The target was a PTS sugar transporter subunit IIB from *Lactobacillus*, a component of the bacterial system that phosphorylates sugars as it imports them; its sequence, possibly one domain of the protein, was: MAKVPSVFFICGNGLGSSLACQMEADDAFKEAGIDVNSNHDSISAAPSLNADVIVSASNFKSQFDNTQIDPHTQIVYLDNIVDKEEIKKKVLPIVKQIARK
The binder was a 73-residue minibinder, and its starting sequence was: SSREQERKMIAVLRALEGLTPKQRDFLARLFRRIGEQSPATIREMLEDDIRQAPYFPPEFKPVYEKALAAVNQ

Here is the predicted structure of the unmutated complex.
């Protein structure tokens, strides 16, 4: 039975930037025909998330390195969080692999 | 709390004016996420997020500035 991946979009305070990224990623998921349970949140919430994938911006990498994240969670960094082509390149393969499990 | 709710409603209405459906959906979701906060708290949250503006697409940044202007009235 296929799994619905849980993906959290996390940039800073978990407001507009995270939401914008989530909306672009949701468009990419829809175009690819894949179901994803997508959410957005703040970096402070990251240790308590039960996420398959966390998607964030490259400038937050050091903060994630200093945060205890579930070792099963894959973290993906984007240079441009609303670039749909970057999202397709970096995020879509990972969620497709998780969904096939 | 009544005055805070009125300010949030006015901000939502003004931010929706002249926007594409995607921009309106973005703002509606944003204000649902903000929830019930004082105008000062909303301003701080929006200003902090705008400081990260290099990661916003041009499509959403003017919408965010519109929302901030509405809160500051």

The site on the target combined a helix running from Leu15 through Asp27, the loop before it (Cys11 to Gly14), a second loop from Asp79 to Val82, and the short helical stretch Ser58 to Phe60. It therefore offered a nonpolar strip (Leu15, Leu19, Ala20, Met23), exposed backbone around Gly16 and Ser17, and a more polar edge near Asn59 and Asp79. The starting binder met this surface with its second and third helices, the loop after them, and the beginning of its fourth helix. Both the structures and the rankings described here were computed: they record how a structure prediction model judged each interface, and nothing was measured in a laboratory. Each mutant was compared with the incumbent, the best design up to that point.

The first mutant carried L30H, on the binder's second helix. It was predicted to be an impaired binder, plainly worse than the incumbent, which was retained. Leu30 had rested against the target's Leu15, whereas His30 could not be placed with confidence. A likely reason is that the more polar imidazole suited this nonpolar neighbor poorly.

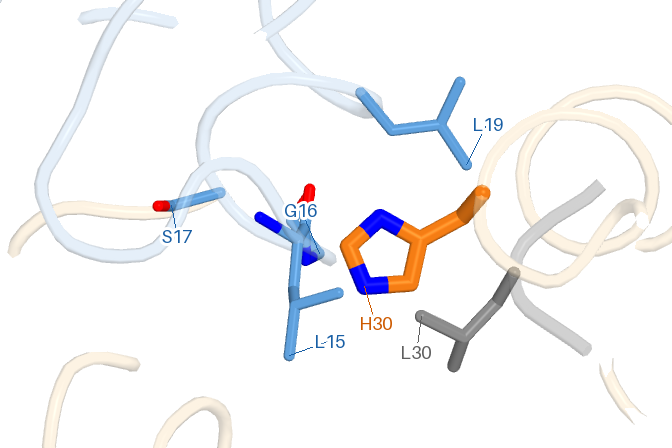
Close-up of L30H, with the old side chain in gray, the new one in orange and the target's residues, including Leu15 and Leu19, in blue; the mutant is laid onto the earlier design's pose. Throughout, dashed lines are the polar contacts of just the one model drawn; the text goes by what most predictions agree on, which may be fewer bonds.

The next mutant carried R33V, near the end of the same helix. For the binder in complex with the target, it was predicted to be a strongly affinity-enhancing change, and it became the incumbent. Arg33 had formed a salt bridge with the target's Asp41; Val33 lay against Leu19 instead. The whole pose shifted, however, bringing the binder's Phe26 to Val82, Met45 to Gly16, and Asp48 into a hydrogen bond with the backbone of Asn13. The gain may thus have owed as much to the new placement as to valine itself.

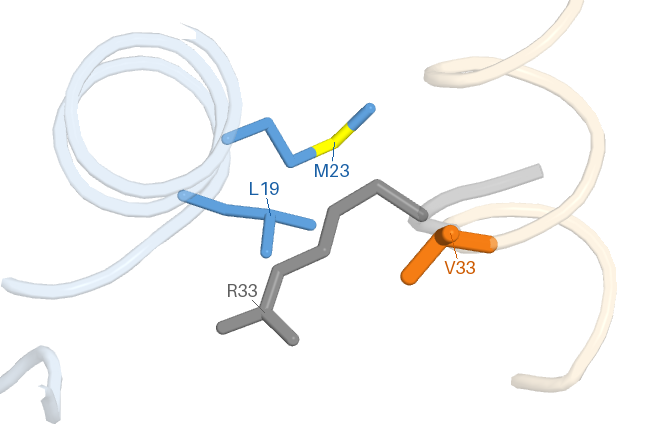
Close-up of R33V beside the target's Leu19 and Met23, with the old binder laid onto the new pose.

D48E + P57G followed, one mutation on the third helix and one in the loop after it. Taken together, they appeared to disfavor binding strongly in the prediction, and the incumbent stood. Asp48 had hydrogen-bonded to Ser17 and to the backbone of Asn13, Gly16 and Ser17, while Pro57 had covered Val82. Neither replacement settled into a reliable position. Glutamate keeps the charge but is longer, which may have spoiled a close fit; the loss could equally have come from glycine.

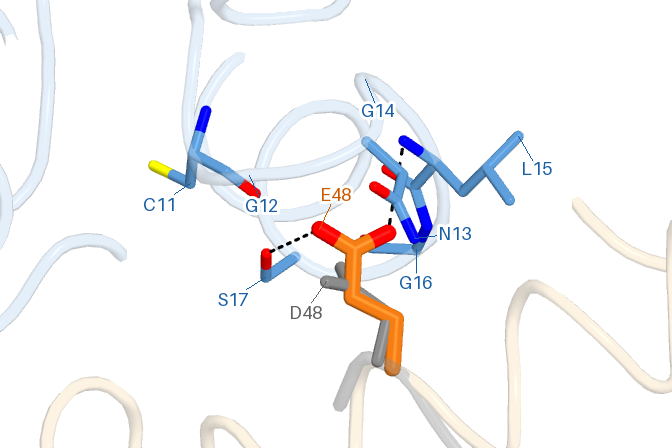
Close-up of D48E, with target residues Cys11 to Ser17 drawn.

The D49L mutant changed the neighboring position on the third helix. The mutation probably improved binding, by a plain margin in the prediction, and was carried forward. Asp49 had touched Gly16 and hydrogen-bonded to the backbone of Ser17. Leu49 gave up that bond and lay against both residues. The inference is that a nonpolar side chain suited this contact better than a charged one.

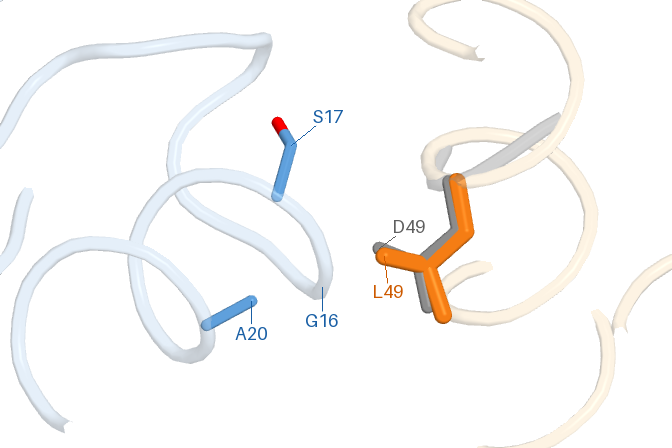
Close-up of D49L against the target's Gly16, Ser17 and Ala20.

F56W altered the loop between the third and fourth helices. Next to the incumbent, the mutant was predicted to bind the target far worse, and it was set aside. Phe56 had nestled among Ser17, Ala20, Ile81 and Val82, but no dependable position emerged for Trp56. Both side chains are aromatic, so the larger size of tryptophan is the likelier problem.

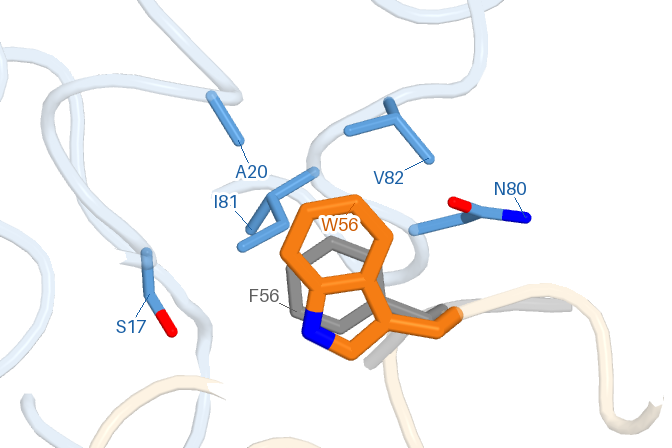
Close-up of F56W, with target residues Ser17, Ala20, Asn80, Ile81 and Val82 drawn.

The R29S mutant returned to the second helix. It was predicted to be an equivalent binder, and the incumbent was kept. Arg29 had contacted the target's Met23 and paired with Asp27; Ser29 lost the salt bridge and only grazed Met23. Phe26 also left Met23, while Val33 reached it. The salt bridge apparently contributed little here, perhaps because the contact from Val33 offset part of the loss.

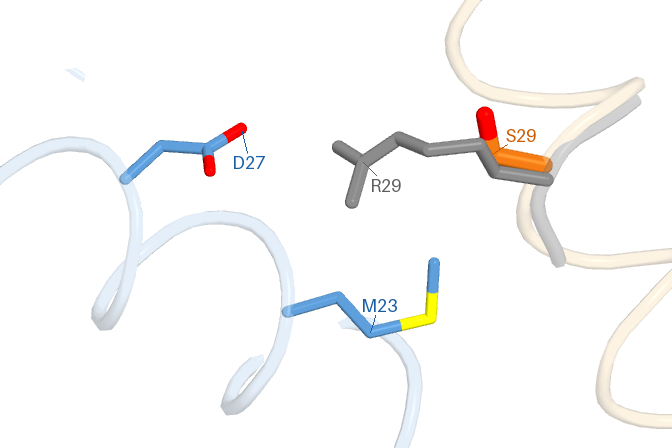
Close-up of R29S beside the target's Met23 and Asp27.

Y55H + F56R changed two adjacent loop residues. For the binder in complex with the target, this was predicted to be a strongly affinity-reducing pair, and it was not carried forward. Tyr55 had covered Ala57 through Asn59, Asp79 and Ile81, with hydrogen bonds to the backbone of Asn59 and between its own backbone and that of Ile81. His55 retained only faint contact with Asn59 and Asp79. Arg56 reached Asn80 and Ile81 but lost Ser17, Ala20 and Val82. Placing a charge where an aromatic ring had met nonpolar residues may have been costly, although the two mutations were not separated.

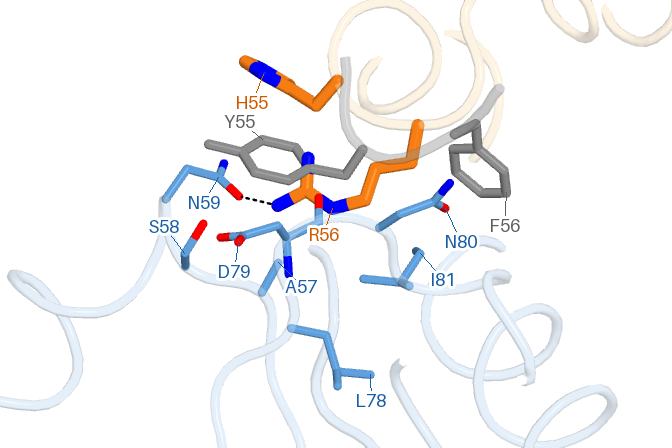
Close-up of Y55H and F56R, with target residues Ala57 to Asn59 and Leu78 to Ile81 drawn.

The L49Q mutant revisited position 49. Taken on its own, the mutation appeared to disfavor binding strongly in the prediction, and Leu49 remained. Gln49 hydrogen-bonded to the backbone of Gly16 and still touched that residue, but its contact with Ser17 was gone. An added hydrogen bond evidently did not compensate, which again suggests that this position favored a nonpolar side chain.

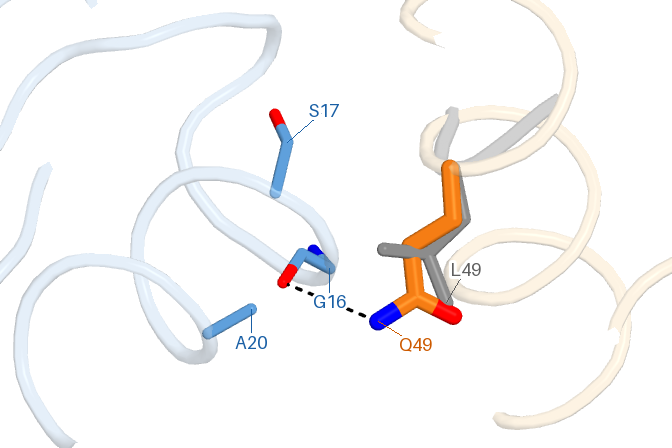
Close-up of L49Q against the target's Gly16, Ser17 and Ala20.

M45F + P57T paired a third-helix mutation with one in the loop. Together they probably impaired binding, by a large predicted margin, and the incumbent was unchanged. Phe45 kept the contacts of Met45 with Leu15 and Gly16 and added Leu19. Thr57, by contrast, merely brushed Val82, which Pro57 had covered. Asp48 also lost its hydrogen bond to the backbone of Asn13. The bulkier ring at position 45 may have disturbed its surroundings, but the contacts do not show which mutation was responsible.

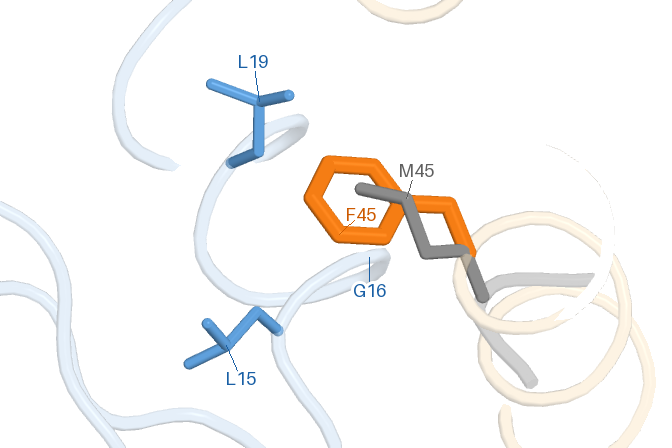
Close-up of M45F beside the target's Leu15, Gly16 and Leu19.

R29P + Q52E affected the second and third helices. Next to the incumbent, this mutant was predicted to bind the target far worse, and it was dropped. Pro29 lost the salt bridge with Asp27, and Glu52 lost the hydrogen bonds that Gln52 had made to Asn59 and to the backbone of Cys11. Since R29S had been neutral, the missing salt bridge alone was a poor explanation. Proline's tendency to disrupt helices may have contributed, as may the change at position 52.

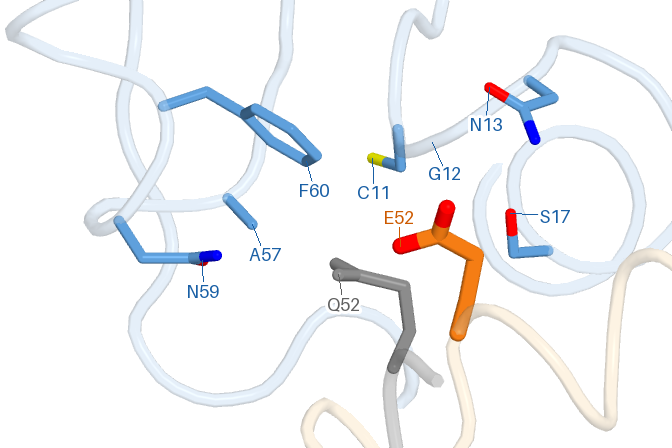
Close-up of Q52E, with target residues including Cys11, Ser17, Asn59 and Phe60 drawn.

The L30F mutant placed an aromatic ring at position 30. It was predicted to be an equivalent binder, and the incumbent stayed in place. Leu30 had by now come to rest on Leu19, Ala20 and Met23; Phe30 kept all three and added Gly16. Elsewhere Phe26 lost Met23, and Val33 exchanged Leu19 for Met23. Both side chains are nonpolar, which probably explains why either was accepted.

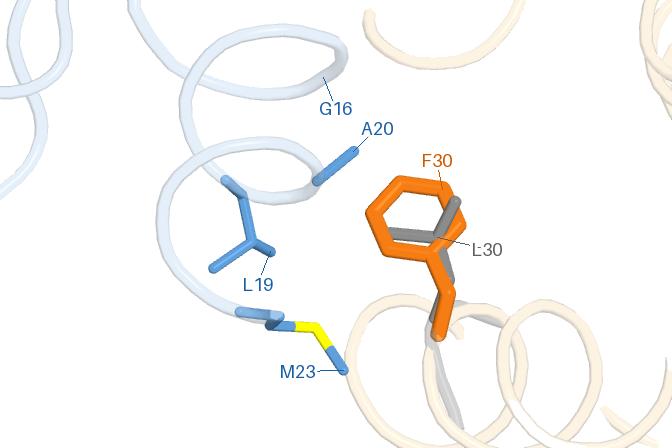
Close-up of L30F against the target's Gly16, Leu19, Ala20 and Met23.

D48M replaced the aspartate on the third helix. For the binder in complex with the target, it was predicted to be a strongly affinity-reducing change, and Asp48 was kept. The hydrogen bonds to Ser17 and to the backbone of Asn13 and Ser17 disappeared, leaving Met48 against Gly16. The pose also shifted, and Met45 lost Leu15 and Gly16. Methionine cannot replace the hydrogen bonds of a carboxylate, and that was the probable cause.

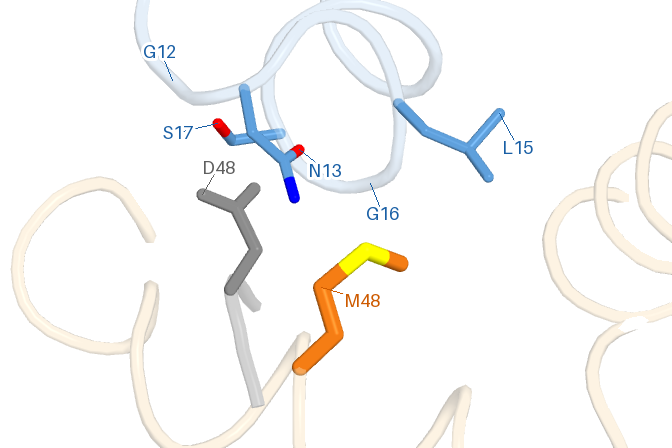
Close-up of D48M, with target residues Gly12, Asn13, Leu15, Gly16 and Ser17 drawn.

F26G + D48Q combined mutations on the second and third helices. Taken together, they appeared to disfavor binding strongly in the prediction, and neither was retained. Phe26 had spanned Ala20, Met23, Glu24 and Val82, whereas Gly26 made no lasting contact. Gln48 touched Asn13 and Leu15 without the hydrogen bonds of Asp48. The removal of a large nonpolar side chain was probably harmful, but the share due to each mutation is unknown.

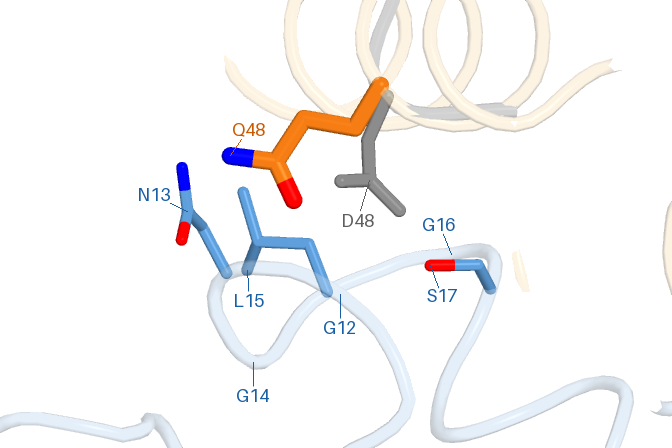
Close-up of D48Q, with target residues Gly12 to Ser17 drawn.

M45N + P57F changed positions 45 and 57 once more. The pair probably impaired binding, again by a large predicted margin, and the incumbent held. Asn45 hydrogen-bonded to the backbone of Gly16 but lost Leu15, while Phe57 still covered Val82. Leu49 lost Ser17, and Gln52 lost its bond to the backbone of Cys11. The polar asparagine may have been a poor partner for Leu15, though the effect of Phe57 cannot be excluded.

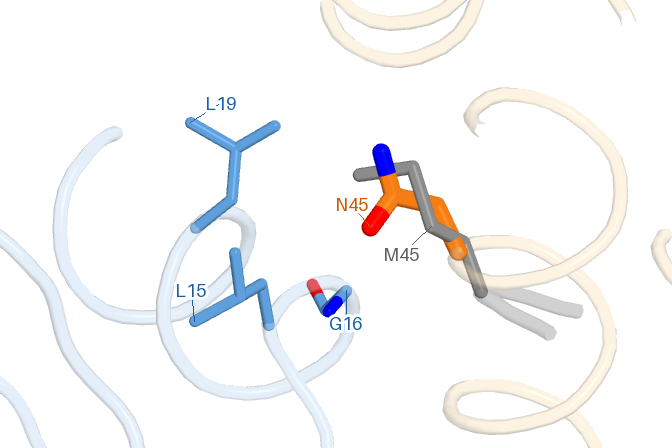
Close-up of M45N beside the target's Leu15, Gly16 and Leu19.

E44L + F60Y involved the third and fourth helices. Next to the incumbent, the mutant was predicted to bind the target equally well, and no change was adopted. Residue 44 touched Leu15 only lightly before and after, and residue 60 did the same with Val82. Both positions apparently lay too far toward the margin to matter much.

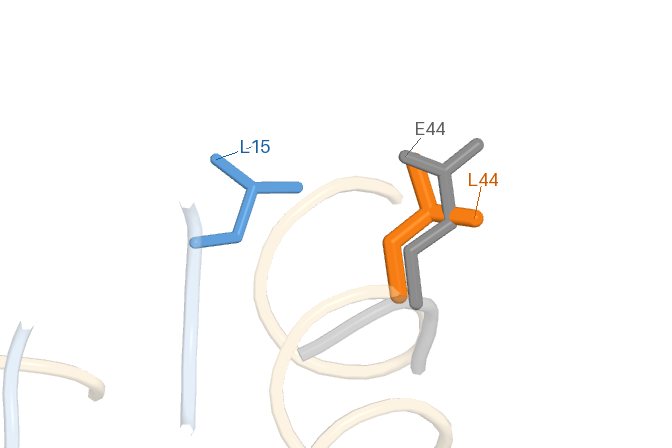
Close-up of E44L near the target's Leu15.

V33R + Y55K restored arginine at position 33 and put lysine in the loop. The mutant was predicted to be an improved binder, by a plain margin, and it became the incumbent. Arg33 kept the contact with Leu19 and added Met23. Lys55 held Ala57, Asn59, Asp79 and Ile81, kept the backbone pairing with Ile81, and gained a hydrogen bond to Ser58, although the bond to the backbone of Asn59 was lost. Lysine's positive charge may have suited the vicinity of Asp79, but the two mutations were never separated.

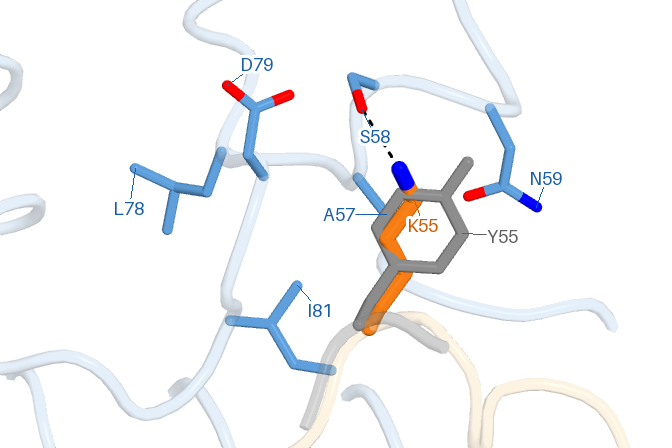
Close-up of Y55K, with target residues Ala57, Ser58, Asn59, Leu78, Asp79 and Ile81 drawn.

R29K + K55I followed on this new background. For the binder in complex with the target, the pair was predicted to be strongly affinity-reducing, and it was rejected. Lys29 lost the salt bridge with Asp27 and barely met Met23. Ile55 kept Ile81, including the backbone pairing, but lost Ala57, Asn59, Asp79 and the hydrogen bond to Ser58. An uncharged, nonpolar side chain was perhaps ill suited to this polar edge, though Lys29 may have contributed.

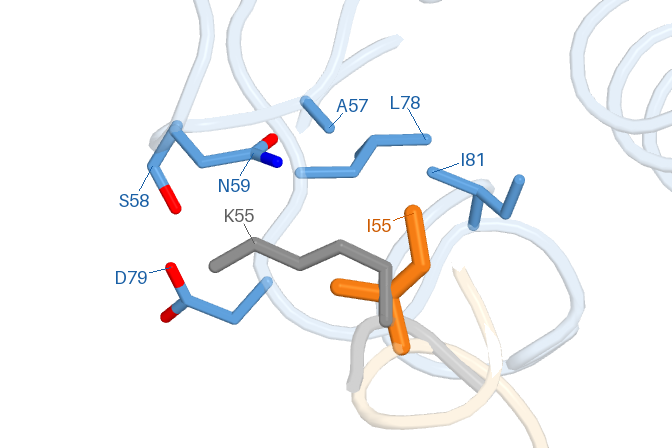
Close-up of K55I, with target residues Ala57, Ser58, Asn59, Leu78, Asp79 and Ile81 drawn.

The E44D mutant shortened an acidic side chain on the third helix. Taken on its own, the mutation appeared to be binding-neutral in the prediction, and the incumbent was left as it was. Neither Glu44 nor Asp44 held a steady contact with the target, so a small change that preserved the charge had little to disturb.

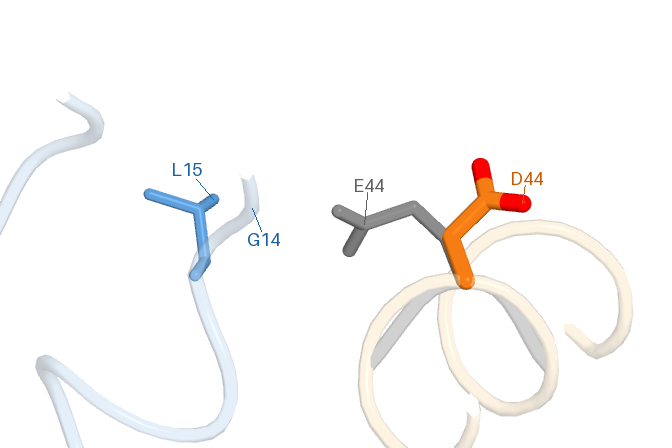
Close-up of E44D near the target's Gly14 and Leu15.

R29L + F60M joined the second and fourth helices. Together they probably impaired binding, by a large predicted margin, and the incumbent was retained. Arg29 had contacted Met23 and paired with Asp27, and Phe60 had only skimmed Val82; neither replacement could be positioned reliably. Because R29S had been tolerated and Phe60 made so little contact, the contacts do not account for the size of the loss.

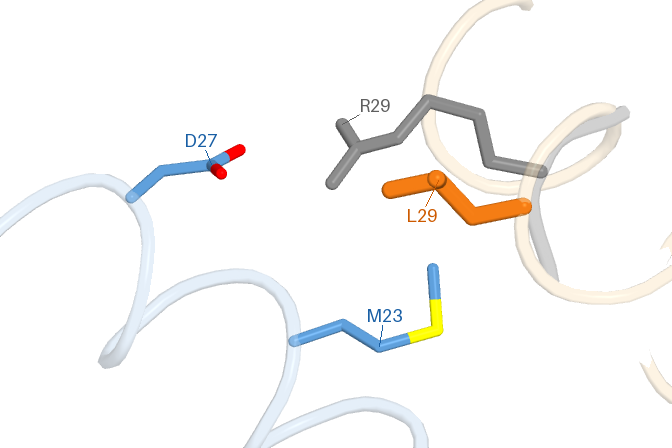
Close-up of R29L beside the target's Met23 and Asp27, with the mutant laid onto the earlier design's pose.

The overall best was therefore the V33R + Y55K mutant. With arginine back at position 33, it differed from the starting design only by D49L and Y55K, and it was predicted to bind far better than that design: SSREQERKMIAVLRALEGLTPKQRDFLARLFRRIGEQSPATIREMLEDLIRQAPKFPPEFKPVYEKALAAVNQ

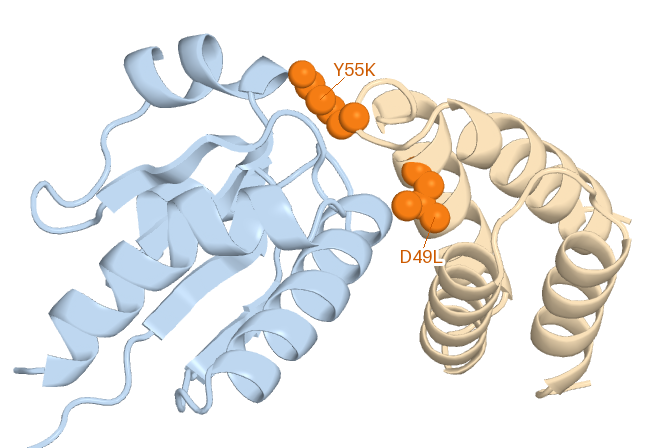
The whole final complex, with the target in pale blue, the binder in pale orange and the side chains that differ from the start as orange spheres.

Taken as a whole, the predictions favored a binder that laid nonpolar side chains along the target's Leu15 to Met23 strip. Position 30 accepted leucine or phenylalanine but not histidine, and position 49 favored leucine over aspartate or glutamine. Phe26 and Met45 appeared to serve the same strip, although their replacements were tested only in pairs. Position 33 tolerated both valine and arginine, each of which reached Leu19.

Beside that strip, the target's Asn13 to Ser17 segment called for a compact hydrogen-bonding acid, Asp48. Methionine failed there alone, and glutamate and glutamine failed in company. Gln52 probably helped through Asn59 and the backbone of Cys11. In the loop, Phe56 filled a pocket that did not accept tryptophan, and arginine there also lost, as part of a pair. Lysine at position 55 looked well suited to the edge formed by Ser58, Asn59 and Asp79, whereas histidine and isoleucine appeared in losing pairs. Pro57 was best left alone, since every mutant that changed it lost, always with a second mutation present.

Positions 44 and 60 offered little to gain. Arg29 remained unresolved: serine was neutral, yet lysine, leucine and proline all occurred in losing pairs. The predictions thus advised against polar replacements at positions 30 and 49, against losing the aspartate at 48, and against enlarging the aromatic ring at 56.